# Building a Binder for an HD/PDEase Domain, One Edit at a Time

## The target and its site

The target is an HD/PDEase domain-containing protein from bacterial candidate phyla, and the sequence used here may be one domain of a longer protein. HD domains are best known as metal-dependent phosphohydrolases. The binder is a small helical protein of 75 residues. Every structure and every outcome below is computed by a structure prediction model, and none has been checked at the bench.

Target sequence: MKIKPPAIENIIEEAIKMLVHCVEENCRNDKPLILHSLRVGFVAMGLNFPRDVVVAGILHDLVEDTNCDFETIKRYFGHEVESLVKTLTQEHIEDYKKRWQVLLEKIKKKGKHAMIIKIIDANDNLTYIPLIKSKKSIKETLWKHHFLSEELRPFLSRNQTFRDYQNHLQSTEAKLENF

Starting binder sequence: MEEYESVNKKLTFRSKSSIKKALKLAYKAYKNSDGEISERAKLDVEIILYIASLHFGEEEAEKLLEEVKKEVDND

Modelled complex:
């Protein structure tokens, strides 16, 4: 096990510190947000993504789930990180399917790195599906994953991270059917 | 996994004892699981070690890992 990944940059370390600080002060999410967000960032680092993309992966839920705002992210990390985090942040839309449609259109327009970060995030979230107690919530979550998979297939069909996600989704559904 | 995930909601990383508790839970999950759960727990061990190194330095983080390994591996 490694204590520190190779080539970790000061800006990435600052993003980790901001994540830990903000979540420990105020968090509106029931999942282990610190570990989830850092897994997204560490996976992105392992794929040799640009520093701004890695930082956006670490911070992708920060505005949604804490009291941190986009202006603070821009001040500390610059406009590109802010733009990526905005792209990855859901709009306030009441209809569940419309909310996901709008989000994914932003991500497609932003480009391949934003799409792959979303796949890494979604792949990590698959692990939580067996913990969901509500049939309605399971249905909505599975719809979301299939929507994401089908909408991104034209862009990512040859991408190994995307293929691994599709396999993980299929395996997750098989486990749910056997319970 | 449910115990590990439930405890993770309340984890803090501000003290050595809190970080050791988190590290022990992740390492235990890594040792006692297989497949996707084990791989995820392995990544969590790496992340918690990194947080520990930020607070105490790499030497102290490494000592903490060896303590946890001894405690878990001897159970």
């Amino acid at each position: 096990m490694k204590i520190k990944p190779p080539a970790i940059e000061n800006i990435i370390e600052e993003a980790i510190k901001m994540l830990v600080h903000c979540v420990e002060e105020n968090c509106r999410n029931d999942k282990p947000l610190i570990l989830h967000s850092l897994r997204v960032g560490f996976v992105a680092m392992g794929l040799n993504f640009p520093r701004d993309v890695v930082v956006a992966g670490i911070l992708h839920d920060l505005v949604e789930d804490t009291n941190c705002d986009f202006e603070t992210i821009k001040r500390y990390f610059g406009h590109e990180v802010e733009s990526l985090v905005k792209t990855l942040t859901q709009e306030h839309i009441e209809d569940y399917k419309k909310r996901w449609q709008v989000l994914l259109e932003k991500i497609k327009k932003k480009g391949k790195h934003a799409m792959i970060i979303k796949i890494i995030d979604a792949n990590d979230n698959l692990t939580y599906i067996p913990l969901i107690k509500s049939k309605k919530s399971i249905k909505e979550t599975l719809w979301k994953h299939h929507f994401l998979s089908e909408e991104l297939r034209p862009f990512l069909s040859r991408n190994q991270t995307f293929r691994d996600y599709q396999n993980h989704l299929q395996s997750t559904e098989a486990k749910l059917e056997n319970f | 996994m449910e115990e590990y995930e439930s405890v993770n909601k309340k984890l803090t990383f501000r003290s050595k004892s809190s970080i050791k508790k988190a590290l022990k839970l992740a390492y235990k999950a890594y040792k006692n699981s297989d497949g996707e759960i084990s791989e995820r727990a392995k990544l969590d061990v790496e992340i918690i070690l990194y947080i520990a190194s930020l607070h105490f330095g790499e030497e102290e983080a490494e000592k903490l890992l060896e303590e946890v390994k001894k405690e878990v591996d001897n159970d």

The site combines greasy and charged surface. The target's first residues, Met1 to Ile8, form a loop along one edge. Next come a helix with Glu13, Ile16, Lys17 and Val20, then Glu24, and a second helix running from Ile34 through Leu38 and Arg39 to Phe42. A further stretch, from Asn123 to Lys133, includes Tyr128 and Leu131.

The binder meets this surface mostly with its helix 3, helped by helix 1 and the loop that follows it. Each mutant below carries one edit and is compared with the reference, the best design so far. An edit is carried forward only if its mutant becomes the new reference.

## The middle of helix 3: Leu43

In the starting design, binder Leu43 sits against target Arg39 and Phe42. The first mutant is Leu43Val, and its predicted consequence is weakened binding. Val43 still touches Arg39 but no longer reaches Phe42. The likely reason is size: valine is nonpolar too, but shorter. The reference stays as it was.

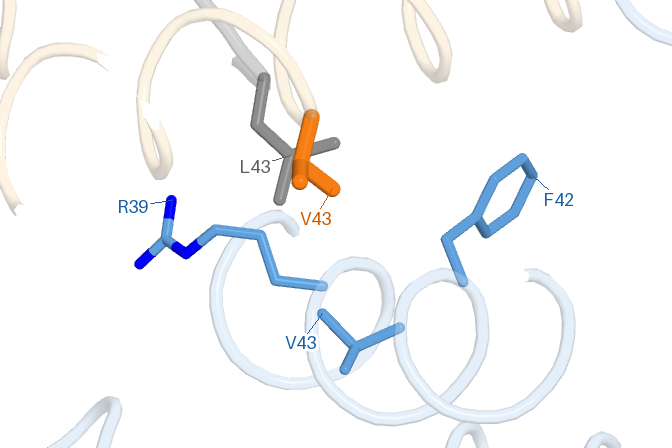
Close-up of Leu43Val with target residues Arg39, Phe42 and Val43; the old side chain is gray, the new one orange and the target's residues blue. Only one of the repeated predictions is pictured each time, with dashes for its possible hydrogen bonds; only those that persist from model to model count as bonds in the text.

Next is Leu43Glu at the same position. This variant is predicted to engage the target much less strongly than the reference does. Glu43 keeps only a faint contact with Arg39 and none with Phe42. Elsewhere, binder Glu2 gains a salt bridge with target Lys133, but that does not rescue the prediction. A charged side chain is probably a poor substitute for a greasy one beside Phe42, even with an arginine nearby. The edit is dropped.

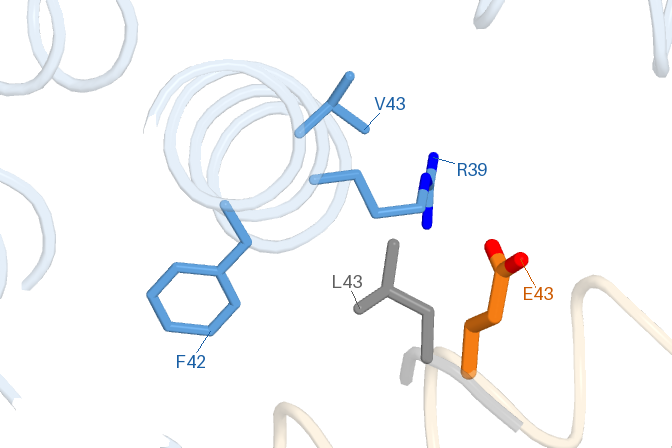
Close-up of Leu43Glu with target residues Arg39, Phe42 and Val43.

The third mutant here is Leu43Thr, probably a much worse binder by the model's reckoning. Thr43 holds on to Arg39 and loses Phe42, just as valine does, and binder Thr12 also loses its hydrogen bond to target Glu24. Threonine is about valine's size but more polar, which may explain the larger predicted drop. Leu43 remains.

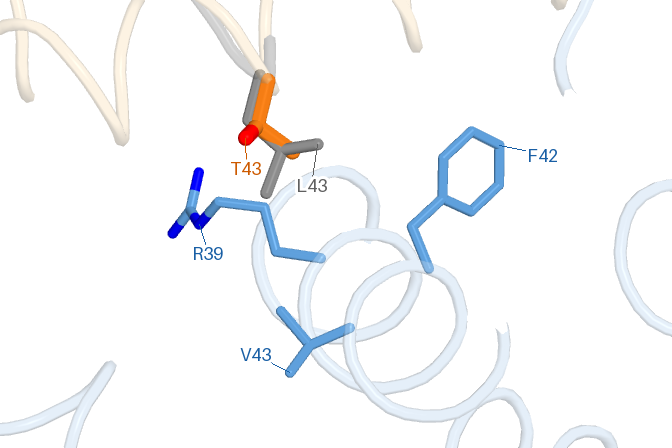
Close-up of Leu43Thr with target residues Arg39, Phe42 and Val43.

## The loop after helix 1: Phe13

Binder Phe13 lies against target Ile34 and Leu35, while its backbone hydrogen-bonds to target Glu24. Relative to the reference, Phe13Gln seems to leave complex formation about unchanged in the predictions. That is surprising, because Gln13 has no lasting contact with the target. The binder shifts in its modelled pose, however: Val7 now meets Leu35, Leu11 meets Ile34, and Asn8 hydrogen-bonds to the backbone of Ile34. These new contacts may make up for the lost ring. With no predicted gain, the reference keeps Phe13.

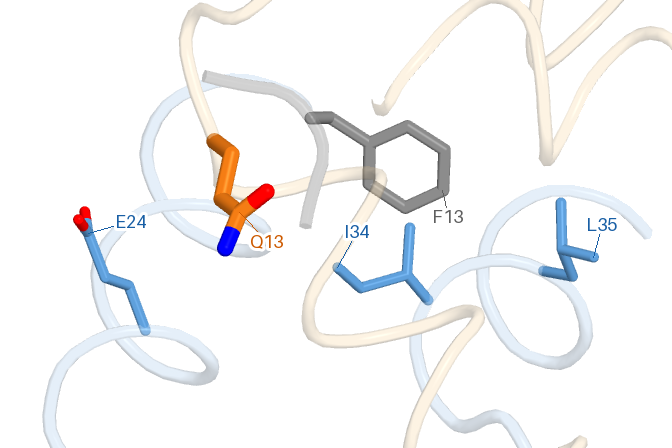
Close-up of Phe13Gln with target residues Glu24, Ile34 and Leu35.

## Further along helix 3: Leu54

Binder Leu54 rests on target Glu13 and Lys17, covering the carbon-rich parts of two charged side chains. If it is changed by Leu54Gln, binding to the target is likely to be poorer. Gln54 only grazes Glu13 and loses Lys17, while binder Arg40 gives up its hydrogen bond to target Tyr128. Glutamine is similar in length to leucine, so its polarity is the more likely problem. The edit is not kept.

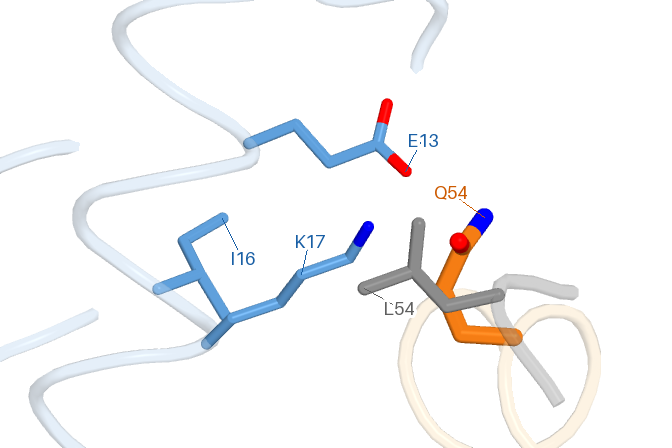
Close-up of Leu54Gln with target residues Glu13, Ile16 and Lys17.

Leu54Ser tests a smaller polar residue, and its predicted consequence is severely weakened binding. Ser54 does form a hydrogen bond to Glu13, and binder Lys9 picks up contacts with target Lys31 and Pro32. Against that, the contact with Lys17 is gone, as are those of binder Tyr30 with Met1 and binder Leu49 with Ile3. One hydrogen bond probably cannot replace the nonpolar bulk of leucine. Leu54 stays.

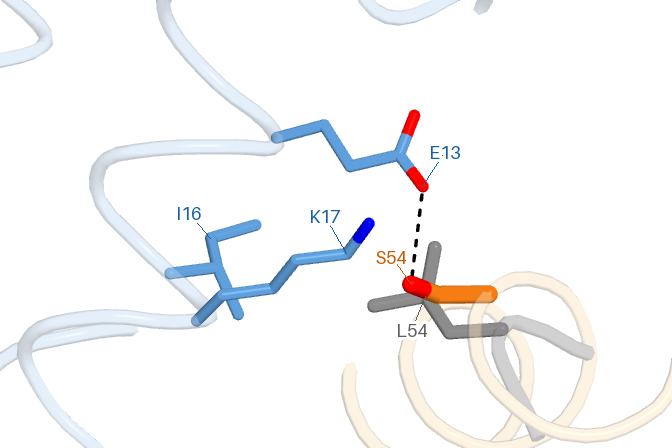
Close-up of Leu54Ser with target residues Glu13, Ile16 and Lys17.

## Helix 1: position 5

Binder Glu5 sits against target Leu131, a charged residue facing a greasy one. The Glu5Leu variant is predicted to engage the target much more strongly than the reference does. The contact list hardly changes, since Leu5 touches the same Leu131. What changes is the character of the contact: leucine is nonpolar like its partner, and has no charge to be stripped of water. That is the likely reason for the gain. Glu5Leu is carried forward, and the reference now has Leu5.

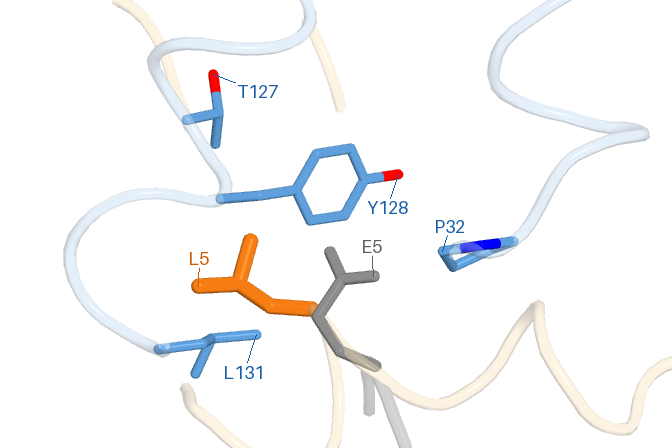
Close-up of Glu5Leu with target residues Pro32, Thr127, Tyr128 and Leu131.

## Helix 3 again: Glu46, Ile51 and Tyr50

Binder Glu46 has no lasting contact with the target. Even so, Glu46Ala is probably a worse binder, according to the model. Ala46 brushes target Ile3 and Pro5, and binder Lys69 gains a hydrogen bond to the backbone of Met1. Nothing in these contacts accounts for the predicted loss, so the cause stays open. Glu46 is retained.

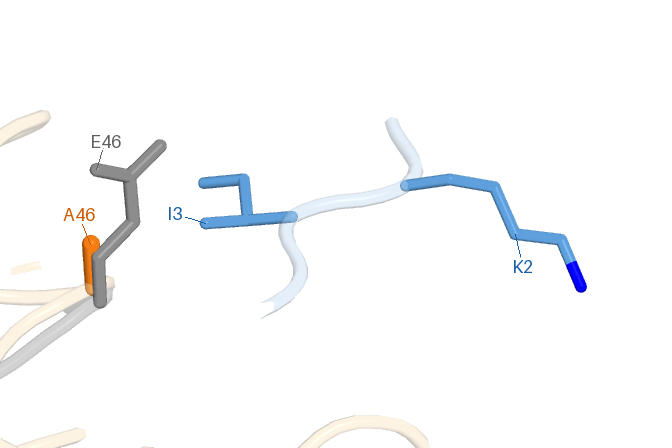
Close-up of Glu46Ala with target residues Lys2 and Ile3.

Binder Ile51 lies against target Ile16, with Val20 and Leu38 close by. Relative to the reference, Ile51His seems to strongly disfavor complex formation in the predictions. His51 makes only slight contact with Ile16. Histidine is polar, which probably suits these greasy neighbors badly. Ile51 stays.

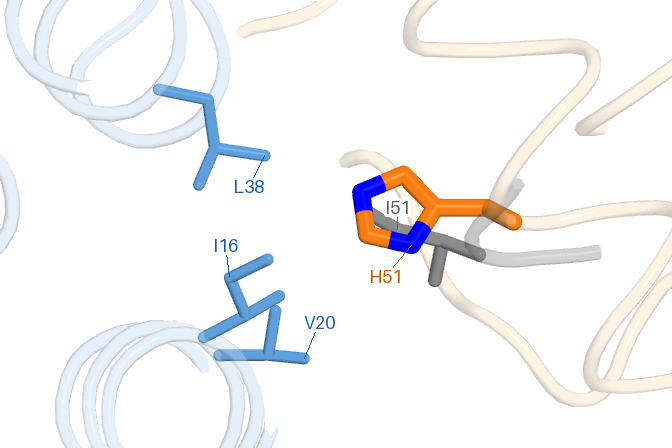
Close-up of Ile51His with target residues Ile16, Val20 and Leu38.

Binder Tyr50 touches target Pro5, Ile8, Glu13 and Ile16. If Tyr50Trp is made, binding to the target is likely to be far poorer. Yet Trp50 keeps all four contacts and adds Phe42, so the contacts do not explain the result. One possibility is that the larger ring system fits only at some cost that a contact list doesn't show. The reference keeps Tyr50.

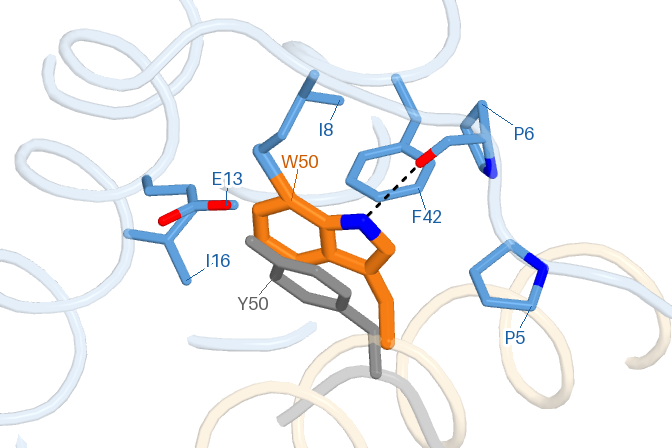
Close-up of Tyr50Trp with target residues Pro5, Pro6, Ile8, Glu13, Ile16 and Phe42.

## Back to the loop: Phe13 and Thr12

In the current reference, binder Phe13 covers target Val20 and Ile34, with its backbone still hydrogen-bonded to Glu24. The predicted consequence of Phe13Leu is weakened binding. The backbone hydrogen bond survives, but Leu13 loses both side-chain contacts. Leucine is smaller and lacks the aromatic ring, so it may fall short of this patch; here no shift in the pose brings in replacements, as happened with glutamine. The edit is set aside.

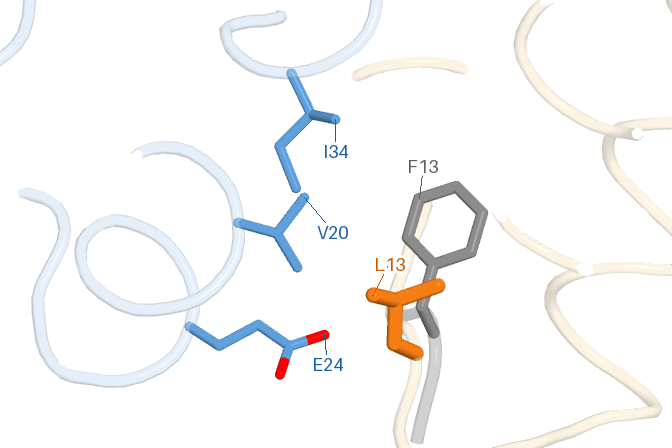
Close-up of Phe13Leu with target residues Val20, Glu24 and Ile34.

Next door, binder Thr12 hydrogen-bonds to target Glu24. The Thr12Asp variant is predicted to engage the target less strongly than the reference does. Asp12 loses that hydrogen bond and places a second negative charge near Glu24. Repulsion between the two is the likely cause, and a new hydrogen bond from binder Lys69 to the backbone of Met1 doesn't offset it. Thr12 stays.

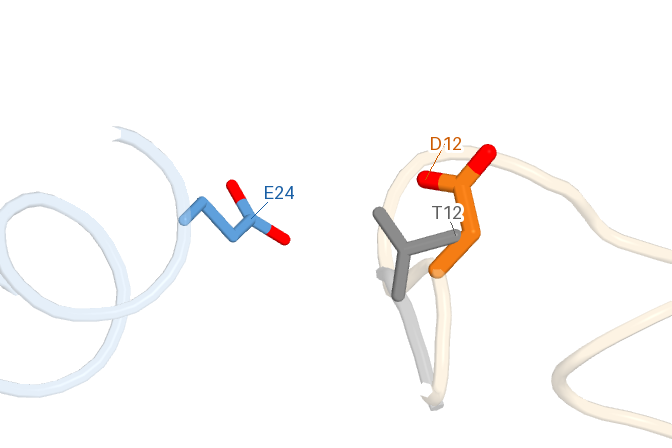
Close-up of Thr12Asp with target residue Glu24.

## Helix 3 meets helix 1: Ile47 and Asn8

Binder Ile47 touches four target residues: Leu35, Leu38, Arg39 and Phe42. Ile47Val is probably a much worse binder in the model's view. Val47 keeps Leu38 and Phe42 but loses Leu35 and Arg39, although binder Tyr50 now reaches Phe42. The two side chains differ by a single carbon, so lost reach is the likeliest reason. Ile47 is kept.

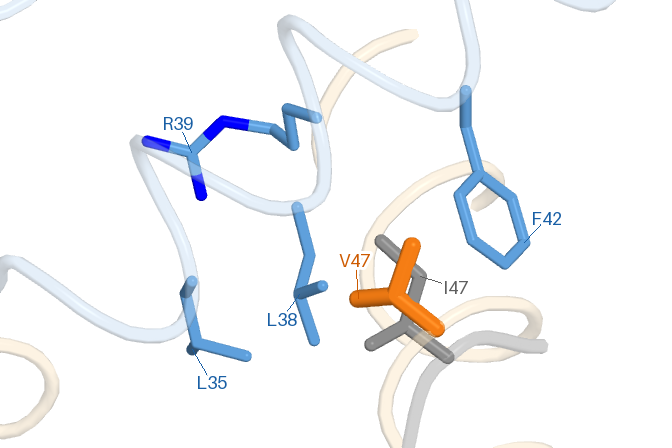
Close-up of Ile47Val with target residues Leu35, Leu38, Arg39 and Phe42.

Binder Asn8, on helix 1, rests on target Pro32 and Leu35. Relative to the reference, Asn8Asp seems to favor complex formation, a clear predicted gain. Asp8 hydrogen-bonds to the backbone of Leu35 and His36 and to Tyr128, and it touches Leu33 and Leu35. Around it, Glu2 pairs with Lys133, Leu5 also reaches Pro130 and Ile37 meets Thr127, while Arg40 loses its hydrogen bond to Tyr128. A charged side chain can form strong hydrogen bonds, which probably helps here. Asn8Asp joins Glu5Leu in the reference.

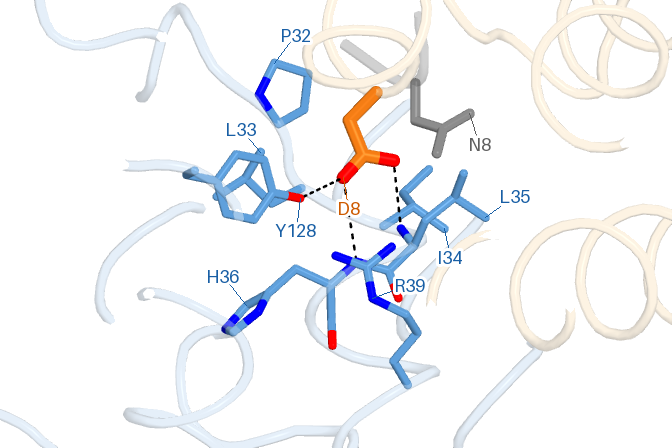
Close-up of Asn8Asp with target residues Pro32, Leu33, Ile34, Leu35, His36, Arg39 and Tyr128.

Ile47Val now returns in the new background, with Asp8 in place. If it is made, binding to the target is again likely to be far poorer. Val47 loses Leu35 and Arg39 as before, and the contacts of Leu5 with Pro130 and Ile37 with Thr127 disappear too. Arg40 gains hydrogen bonds to Tyr128 and the backbone of Asp124, without rescuing the prediction. The shorter side chain seems to be a poor fit in either background. Ile47 stays.

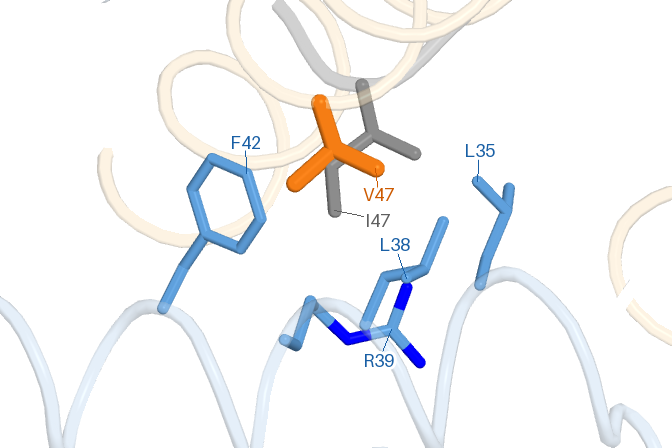
Close-up of Ile47Val, made in the Asp8 background, with target residues Leu35, Leu38, Arg39 and Phe42.

## The assembled interface

The best design overall is the starting binder with Glu5Leu and Asn8Asp, and it is predicted to bind much more strongly than the start.

Final binder sequence: MEEYLSVDKKLTFRSKSSIKKALKLAYKAYKNSDGEISERAKLDVEIILYIASLHFGEEEAEKLLEEVKKEVDND

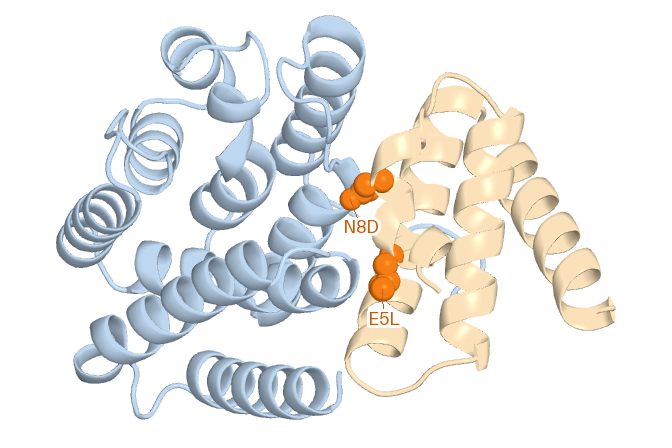
The whole final complex, with the target in pale blue, the binder in pale orange and the side chains that differ from the start shown as orange spheres.

## What this target wants from a binder

The predictions favor a nonpolar helix 3 whose side chains are long enough to reach their partners. Leucine at 43 beats valine, threonine and glutamate beside target Arg39 and Phe42. Isoleucine at 47 beats valine in two backgrounds. Leucine at 54 beats glutamine and serine over Glu13 and Lys17, and isoleucine at 51 beats histidine near Ile16. Tyrosine is favored over tryptophan at 50, and glutamate over alanine at 46, though the contacts explain neither.

On helix 1, the model favors leucine at 5 against Leu131, and aspartate at 8, where it can hydrogen-bond to Tyr128 and the backbone of Leu35 and His36. In the loop, threonine at 12 suits Glu24, and a negative charge there is best avoided. Position 13 is less settled: phenylalanine is preferred to leucine, yet glutamine came out about even in the earlier background, when the pose shifted.

The broad lesson, as far as predictions can carry it, is to match greasy with greasy, keep side chains long enough to reach, and place charge only where the target offers it a partner.